# Designing a minibinder against a WOR-3 transcriptional repressor

The target is a transcriptional repressor, or possibly one domain of it, from a candidate division WOR-3 bacterium. Its binding site spans helices, strands and a loop, mixing hydrophobic side chains with polar and charged ones.

Target sequence: MITDLDRIKEMLQKAKIKPTYLRMRLLKYLLEKKNHPTGKMIYQVLKKELPTISLTSIYNNLELFAEKGLVKIILLDPKEIRFDGEKGHHHFFCEKCRKIIDLPIDCSLIKKKKIYGHLIKDWDGYFFGICKDCQND

Starting 64-residue minibinder: SRRARRRALYLLLRSLDISEDGQEIVEEAAERGELSGRQRREVAEAFSALIKTLRRRAEEVAAQ

Structure prediction before any mutation:
């Protein structure tokens, strides 16, 4: 646990973000919980440990993380904001149950620095459909 | 632009979340007896109107 926080502190410092305890716990949550949480979900979990935080402070820090490339803001479901602490993922959105599912697709083109002469600095993959659980209905 | 629409949607949705949290805070205070029935009702009506407006605007932006 302490080693995990030391690594997270280092990640924040490399991103030129002051590593406050709230920021370290917020980033730790996103990296450990691969559940694409909403801001409210994060707030409810962290409020138990840090009862003086506000939902506004959670959103402000998530925006700072996104600006510095530590977090991705997901708007696949246009009714809510979700967050992901990992970049370079293929995401599947179920149109029936509205889950966001990470797909472990290994695509050789994505590993290249250039694709058709274009320099690739960052990427995302998005899929939409009906998840396997919803197909049994 | 797509970037501007995405930013607007984000801002409306986070404002909606914060407003819903404020509404929950008022309801919890009322349940503890910290607000009169009138105070609860007046504040709840204001939050409901704000939330309705924010949701409608977010839906409009998402549909563009």
């Amino acid at each position: 646990m302490i080693t995990d926080l030391d690594r997270i502190k280092e990640m924040l410092q490399k991103a030129k973000i002051k590593p406050t305890y709230l920021r370290m716990r917020l980033l730790k949550y996103l990296l450990e919980k691969k559940n694409h949480p909403t801001g409210k979900m994060i707030y409810q979990v962290l409020k138990k440990e840090l009862p003086t935080i506000s939902l506004t402070s959670i959103y402000n820090n998530l925006e700072l993380f996104a600006e510095k490339g530590l977090v991705k803001i997901i708007l696949l479901d246009p009714k809510e904001i979700r967050f992901d602490g990992e970049k370079g993922h293929h995401h599947f959105f179920c149109e029936k149950c509205r889950k966001i599912i990470d797909l472990p697709i290994d695509c050789s083109l994505i590993k290249k620095k250039k694709i058709y002469g274009h320099l690739i600095k960052d990427w995302d993959g998005y899929f939409f459909g009906i998840c396997k659980d919803c197909q049994n209905d | 632009s797509r970037r501007a629409r995405r930013r607007a949607l984000y801002l409306l949705l986070r404002s909606l979340d914060i407003s819903e949290d404020g509404q929950e805070i008022v309801e919890e205070a009322a349940e503890r007896g910290e607000l009169s029935g009138r105070q609860r009702r007046e504040v709840a009506e204001a939050f409901s109107a704000l939330i309705k407006t924010l949701r409608r605007r977010a839906e409009e932006v998402a549909a563009q």

The binder lays its first helix across the site. Binder R6, Y10 and L13 face the strand and loop running from target I73 to I81, with Y10 also reaching target E63. Binder R14, D17, I18, E20 and D21 face the target's helices, around K40, L55 and Y59.

All structures and binding effects here are predictions from modelled interfaces, not measurements. Every mutation is in the binder, and each variant is compared with the template, the best design up to that point.

## Variant 1: R14->Y

What R14->Y produces is weaker predicted binding. In the template, binder R14 lies against target Y59, hydrogen bonds to N60 and forms a salt bridge with E63. Tyrosine could pack against a neighbouring ring, but it has neither the positive charge nor the flexibility of arginine, so losing the salt bridge is a likely cost. The variant has no reliable modelled pose, and the template keeps R14.

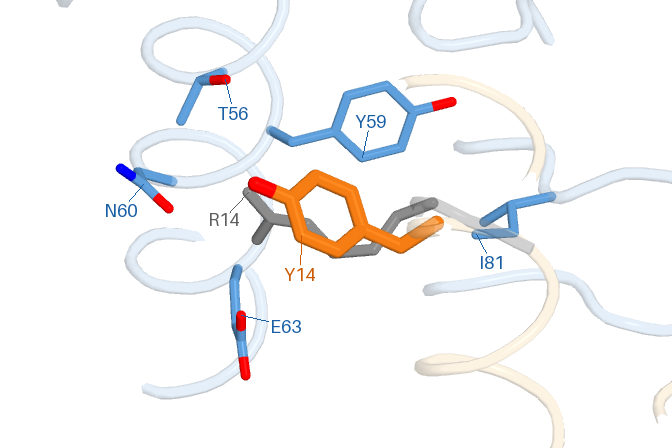
R14->Y near target Y59, N60 and E63, with the old side chain in gray, the new one in orange and target residues in blue. Only one of the repeated predictions is pictured each time, with dashes for its possible hydrogen bonds; only those that persist from model to model count as bonds in the text.

## Variant 2: Y10->S

As a variant of the template, Y10->S is predicted to be a much weaker binder. Binder Y10, in the first helix, rests against target E63, I73 and I81 and hydrogen bonds to E63. Serine keeps a hydroxyl, but on a side chain probably too short to reach the glutamate or cover the isoleucines. The model cannot place this variant with confidence, and Y10 stays.

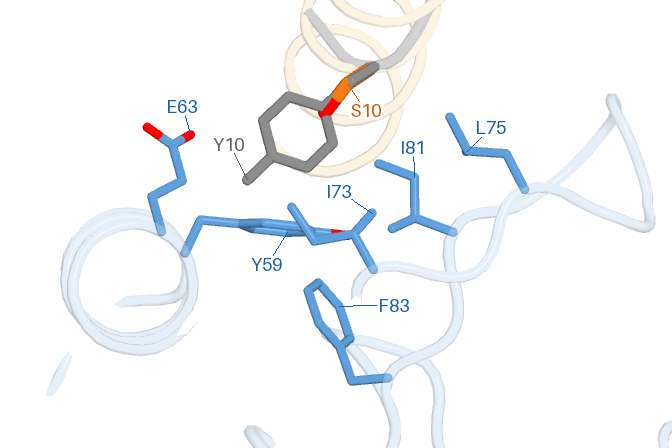
Y10->S, laid onto the template's pose, near target E63, I73 and I81.

## Variant 3: Y10->M

Next comes Y10->M, which gives a looser predicted binder than the template. Methionine could supply hydrophobic bulk beside target I73 and I81, but it has no ring and no hydroxyl to offer E63. Its docking is uncertain and it is not kept. The loss is smaller than with serine, which suggests that bulk replaces part of what tyrosine does.

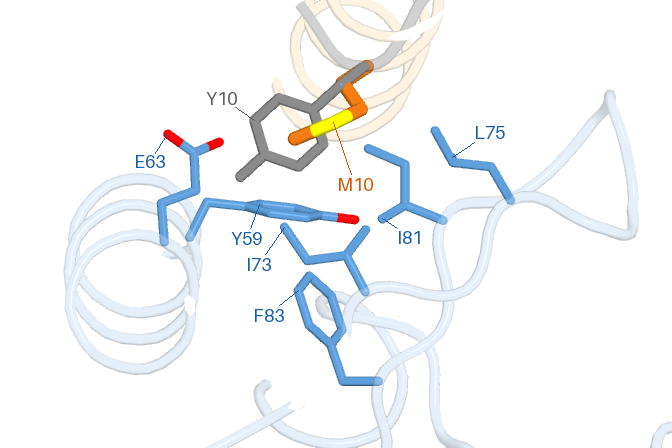
Y10->M near target E63, I73 and I81.

## Variant 4: R6->S, R7->N, L13->V, D21->N

Per the model, combining R6->S, R7->N, L13->V and D21->N probably lowers affinity sharply. In the template, binder R6 hydrogen bonds to the backbone of target I73 and leans on L75, while binder L13 fits against target K79, E80 and I81. Binder R7 only grazes target E63, and binder D21 meets target L55.

Shortening R6 and L13 could loosen the hold on the strand and loop. With no dependable pose and several simultaneous mutations, however, the loss cannot be assigned to any one. The template is unchanged.

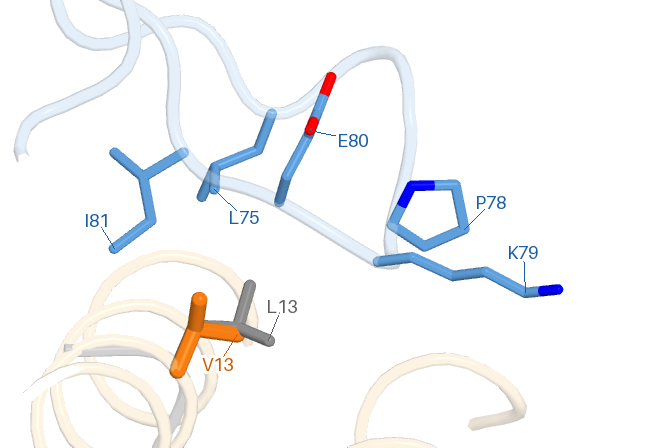
L13->V, laid onto the template's pose, near target K79, E80 and I81.

## Variant 5: Y10->F, R14->W, I18->H, D21->A

Together, Y10->F, R14->W, I18->H and D21->A produce far weaker predicted binding. Phenylalanine lacks the hydroxyl of binder Y10, and tryptophan lacks the charge of binder R14, so both polar links to target E63 are presumably lost. Histidine also replaces the aliphatic binder I18 beside target L55 and T56, and alanine offers L55 less surface. No convincing complex emerges, and the set is discarded without showing what phenylalanine alone would do.

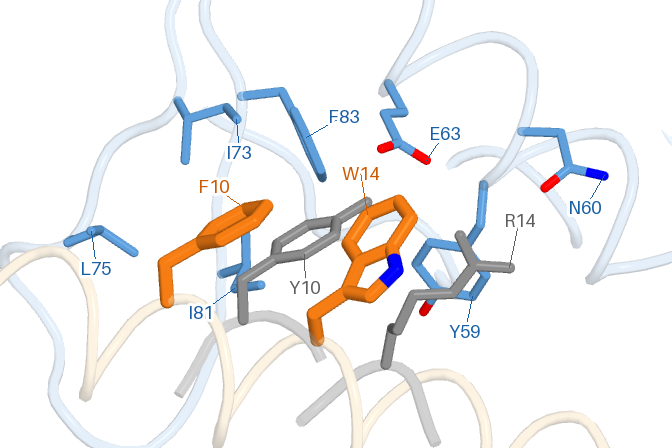
Y10->F and R14->W near target Y59, N60, E63, I73 and I81.

## Variant 6: R6->Q, R7->D, Y10->H, E20->S

The variant carrying R6->Q, R7->D, Y10->H and E20->S is computed to be a much weaker binder. Serine cannot make the salt bridge that binder E20 forms with target K40. Glutamine and histidine may fall short of the target strand around I73, and aspartate at binder position 7 could repel target E63. These are only possibilities, since the pose is unresolved, and none of the mutations is retained.

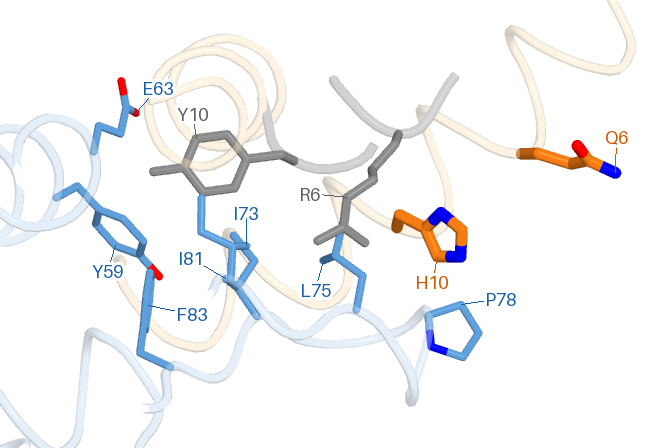
Y10->H and R6->Q, laid onto the template's pose, near target E63, I73, L75 and I81.

## Variant 7: A62->S

With A62->S, the binder is predicted to hold the target about as tightly as the template does. Binder A62, near the end of the second helix, just brushes target P78 in the loop. Serine sits against that proline more fully but adds no hydrogen bond to the target. This peripheral contact seems to matter little, and the template keeps alanine.

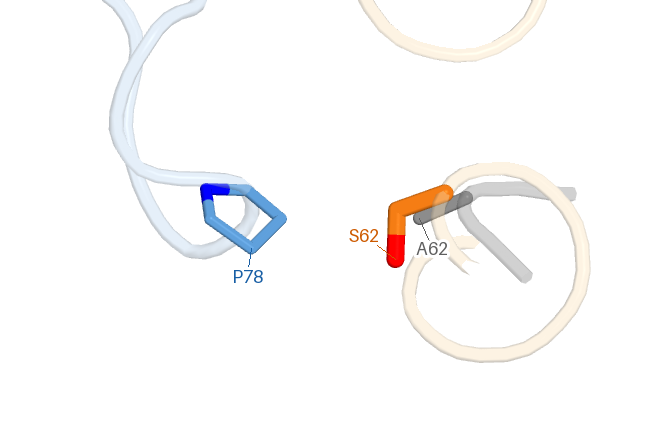
A62->S beside target P78.

## Variant 8: D21->N

Per the model, D21->N probably boosts affinity. Binder D21, toward the far end of the first helix, contacts target L55. Asparagine keeps that contact and also settles against target Y43. The two side chains are nearly the same size, so a plausible explanation is that a neutral amide is easier to bury beside a leucine and an aromatic ring than a carboxylate is.

This mutation was also part of variant 4, which shows how a combination can hide a useful change. D21->N enters the template.

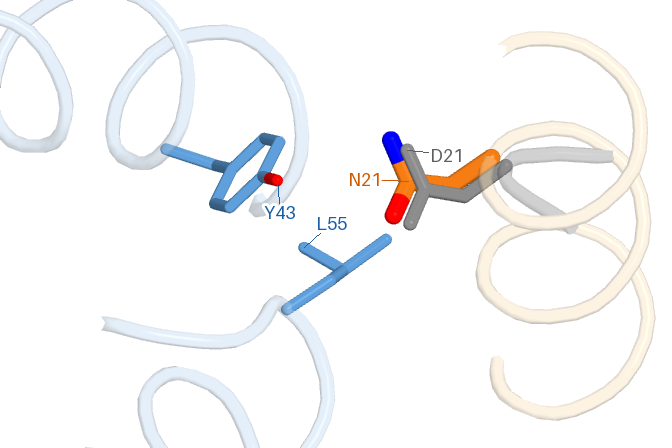
D21->N beside target Y43 and L55.

## Variant 9: E24->D, I25->L

What E24->D and I25->L produce is tighter predicted binding. Both lie in the first helix at the rim of the interface. Binder E24 skims target Q44, whereas the shorter aspartate makes no lasting target contact. Leucine at binder position 25 touches target Y43 as lightly as isoleucine does. The contacts do not explain the gain, and neither mutation is tested alone. Both are carried forward.

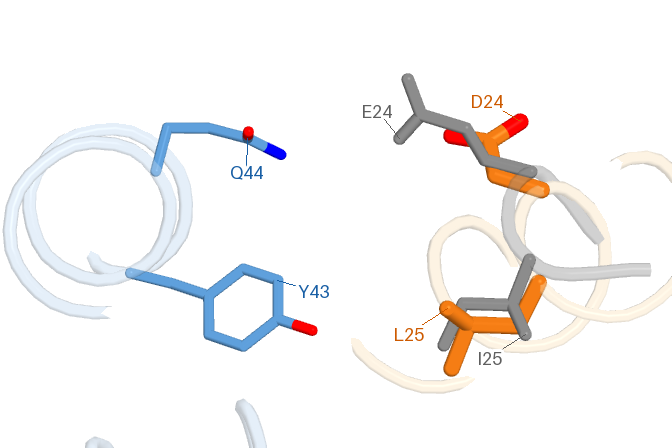
I25->L and E24->D near target Y43 and Q44.

## Variant 10: L13->K, R14->H

As a variant of the new template, L13->K with R14->H is expected to bind much more weakly. Lysine brings a positive charge to the place where binder L13 nestles against target K79, E80 and I81. Histidine, shorter than arginine and mostly neutral, is unlikely to preserve the salt bridge from binder R14 to target E63. Either could account for the loss. The binding mode becomes uncertain, and the pair is dropped.

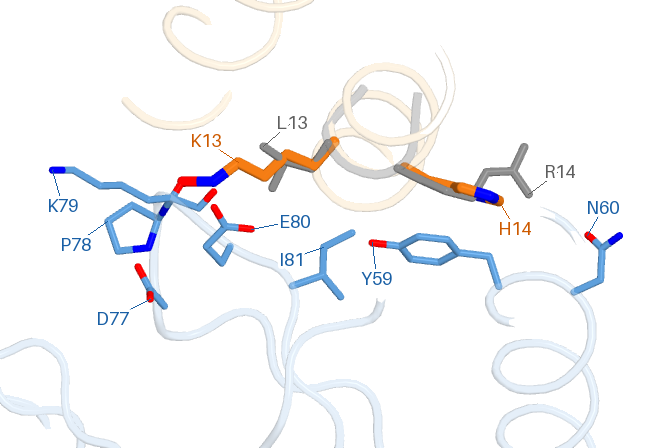
L13->K and R14->H near target Y59, K79, E80 and I81.

## Variant 11: Y10->W, E20->P

Here the mutations are Y10->W and E20->P, and the result is a far looser predicted binder. Tryptophan is broader than tyrosine and may not fit among target E63, I73 and I81. Proline removes the acidic partner of target K40 and, lacking a backbone NH, may distort the binder's first helix. The model offers no trustworthy pose to distinguish these explanations, and the template stands.

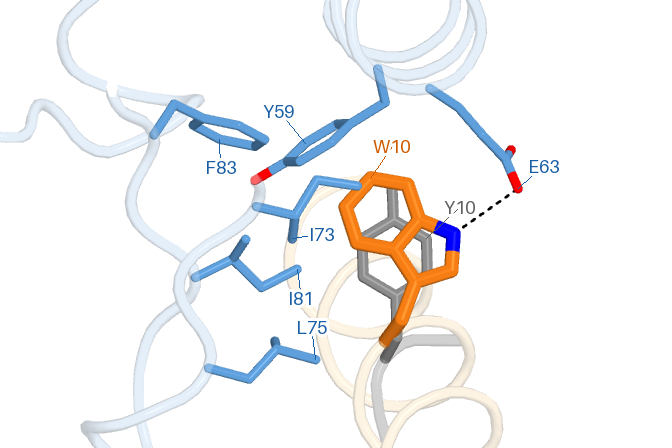
Y10->W near target E63, I73 and I81.

## Variant 12: R6->E, Y10->H

According to the model, R6->E with Y10->H probably causes a large drop in affinity. The arginine at binder position 6 likely donates its hydrogen bond to a backbone carbonyl at target I73, which a carboxylate cannot do. Histidine would give target I73 and I81 a smaller, more polar ring than binder Y10 provides. As in variant 6, both positions change together and the docking is unreliable. Neither mutation is kept.

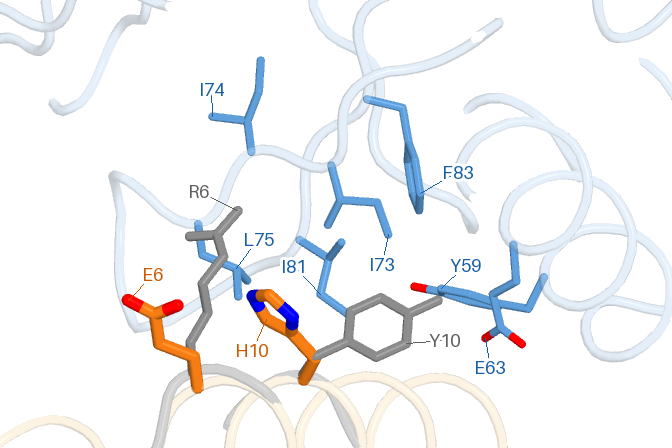
Y10->H and R6->E, laid onto the template's pose, near target E63, I73, L75 and I81.

## Variant 13: R6->H, D17->N, E20->R, N21->S

The combination R6->H, D17->N, E20->R and N21->S produces much weaker predicted binding. In the template, binder D17 and E20 both form salt bridges with target K40, and D17 also hydrogen bonds to target Y59. The variant neutralizes one acid and reverses the charge of the other, which could repel the lysine. It also shortens the side chains facing target I73 and L75 at one end and Y43 and L55 at the other. No pose is well supported, the causes remain entangled, and the set is rejected.

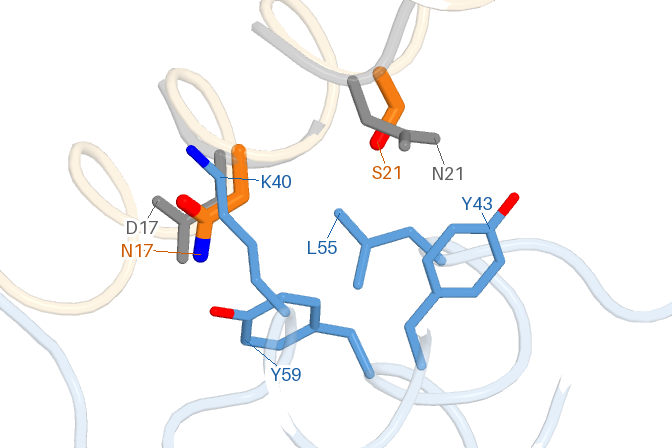
D17->N and N21->S, laid onto the template's pose, near target K40, Y43, L55 and Y59.

## Variant 14: I18->V, N21->H, L35->I, S48->D

The variant with I18->V, N21->H, L35->I and S48->D is predicted to be about as effective a binder as the template. Binder I18 packs against target L55, whereas valine makes only glancing contact with L55 and T56. Histidine at binder position 21 keeps the contacts with target Y43 and L55, consistent with that spot accepting a largely neutral polar group. Binder positions 35, in a loop, and 48, in the second helix, have no persistent target contact before or after. Small effects may cancel, and the template stays as it is.

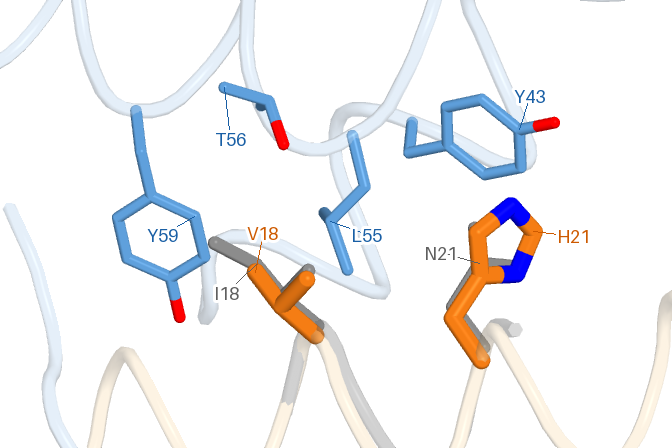
N21->H and I18->V near target Y43, L55, T56 and Y59.

## Variant 15: Y10->E, L13->I

Next, Y10->E with L13->I gives a much looser binder in the prediction. Glutamate would put a negative charge beside target E63 and leave I73 and I81 without an aromatic partner. Isoleucine branches closer to the backbone than binder L13 and may fit the target's K79 to I81 loop differently. Given variants 2 and 3, losing the tyrosine may be explanation enough, although the pose is too uncertain to tell. The pair is not adopted.

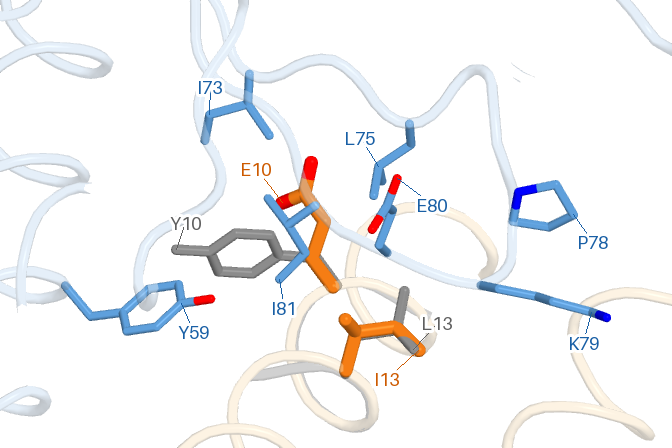
L13->I and Y10->E, laid onto the template's pose, near target I73, K79, E80 and I81.

## Variant 16: A8->R, D17->S, I18->V, V43->T

Per the model, A8->R, D17->S, I18->V and V43->T together probably raise affinity. Serine at binder position 17 gives up the salt bridge and packing with target K40 but still hydrogen bonds to and rests against target Y59. Valine at binder position 18 contacts both target L55 and Y59, where isoleucine meets only L55. Binder positions 8 and 43, in the first and second helices, make no consistent target contact with either residue. Elsewhere, binder A62 loses its contact with target P78.

The smaller side chains may let the helix fit more snugly around Y59. Yet I18->V also appears in variant 14 without a net gain, and no mutation here is isolated. All four pass into the template.

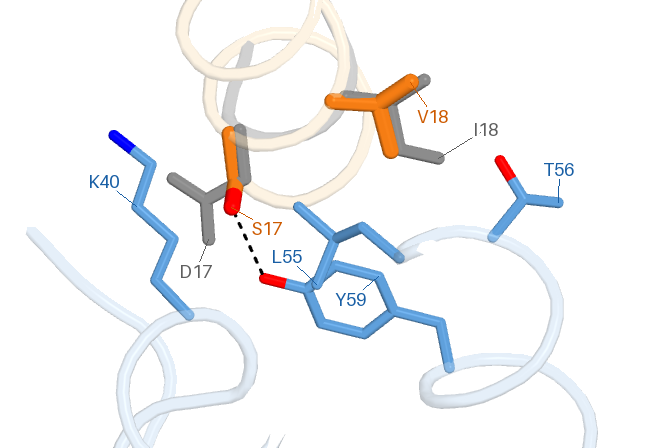
D17->S and I18->V near target K40, L55, T56 and Y59.

## Variant 17: L9->F, V18->N

What L9->F and V18->N produce is far weaker predicted binding. Binder L9, in the first helix, lies against target P78, and a rigid phenyl ring may crowd that loop. Asparagine puts a polar amide where binder V18 offers a hydrophobic surface to target L55 and Y59. The model finds no secure placement, either mutation may be responsible, and the template is retained.

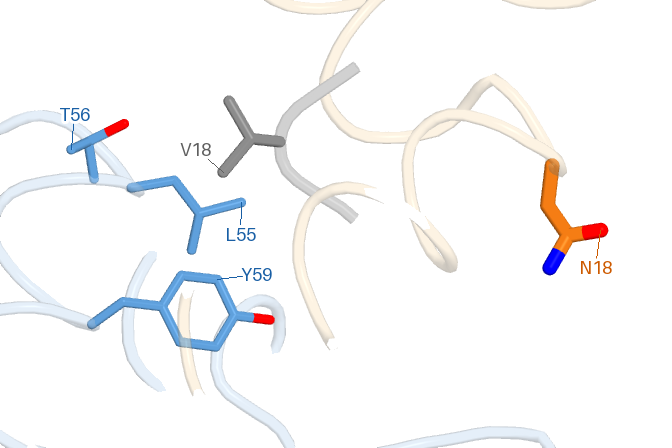
V18->N, laid onto the template's pose, near target L55, T56 and Y59.

## The final design

The best design is variant 16, which carries A8->R, D17->S, I18->V, D21->N, E24->D, I25->L and V43->T. It is predicted to bind far better than the starting design, and its interface is modelled with confidence.

Final sequence: SRRARRRRLYLLLRSLSVSENGQDLVEEAAERGELSGRQRRETAEAFSALIKTLRRRAEEVAAQ

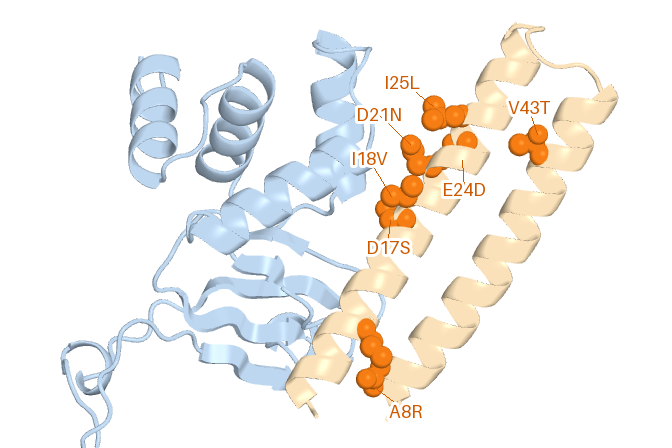
The final complex, with the target in pale blue, the binder in pale orange and side chains that differ from the start as orange spheres.

## What this target wants from a binder

The predictions favor a helix with tyrosine at binder position 10 and arginine at 14. The tyrosine covers target I73 and I81 and hydrogen bonds to E63, while the arginine pairs with E63 and engages Y59 and N60. Every single substitution tried at these positions weakens predicted binding.

Along the target's strand and loop, the favored design has binder R6 bonding to the I73 backbone, binder L9 against P78 and binder L13 against K79 to I81. Binder E20 pairs with target K40. These residues change only in combinations, so their individual importance is less certain.

Farther along the helix, the predictions favor a neutral polar residue at binder position 21, with asparagine preferred to aspartate beside target Y43 and L55. A small hydrogen-bonding residue at 17 and a compact hydrophobic one at 18 appear to suit target Y59, and the salt bridge from position 17 seems dispensable.

The changes to avoid, on these predictions, are replacing binder Y10 or R14 and, more tentatively, shortening R6 or L13, putting asparagine at 18, or placing proline or a positive charge at 20.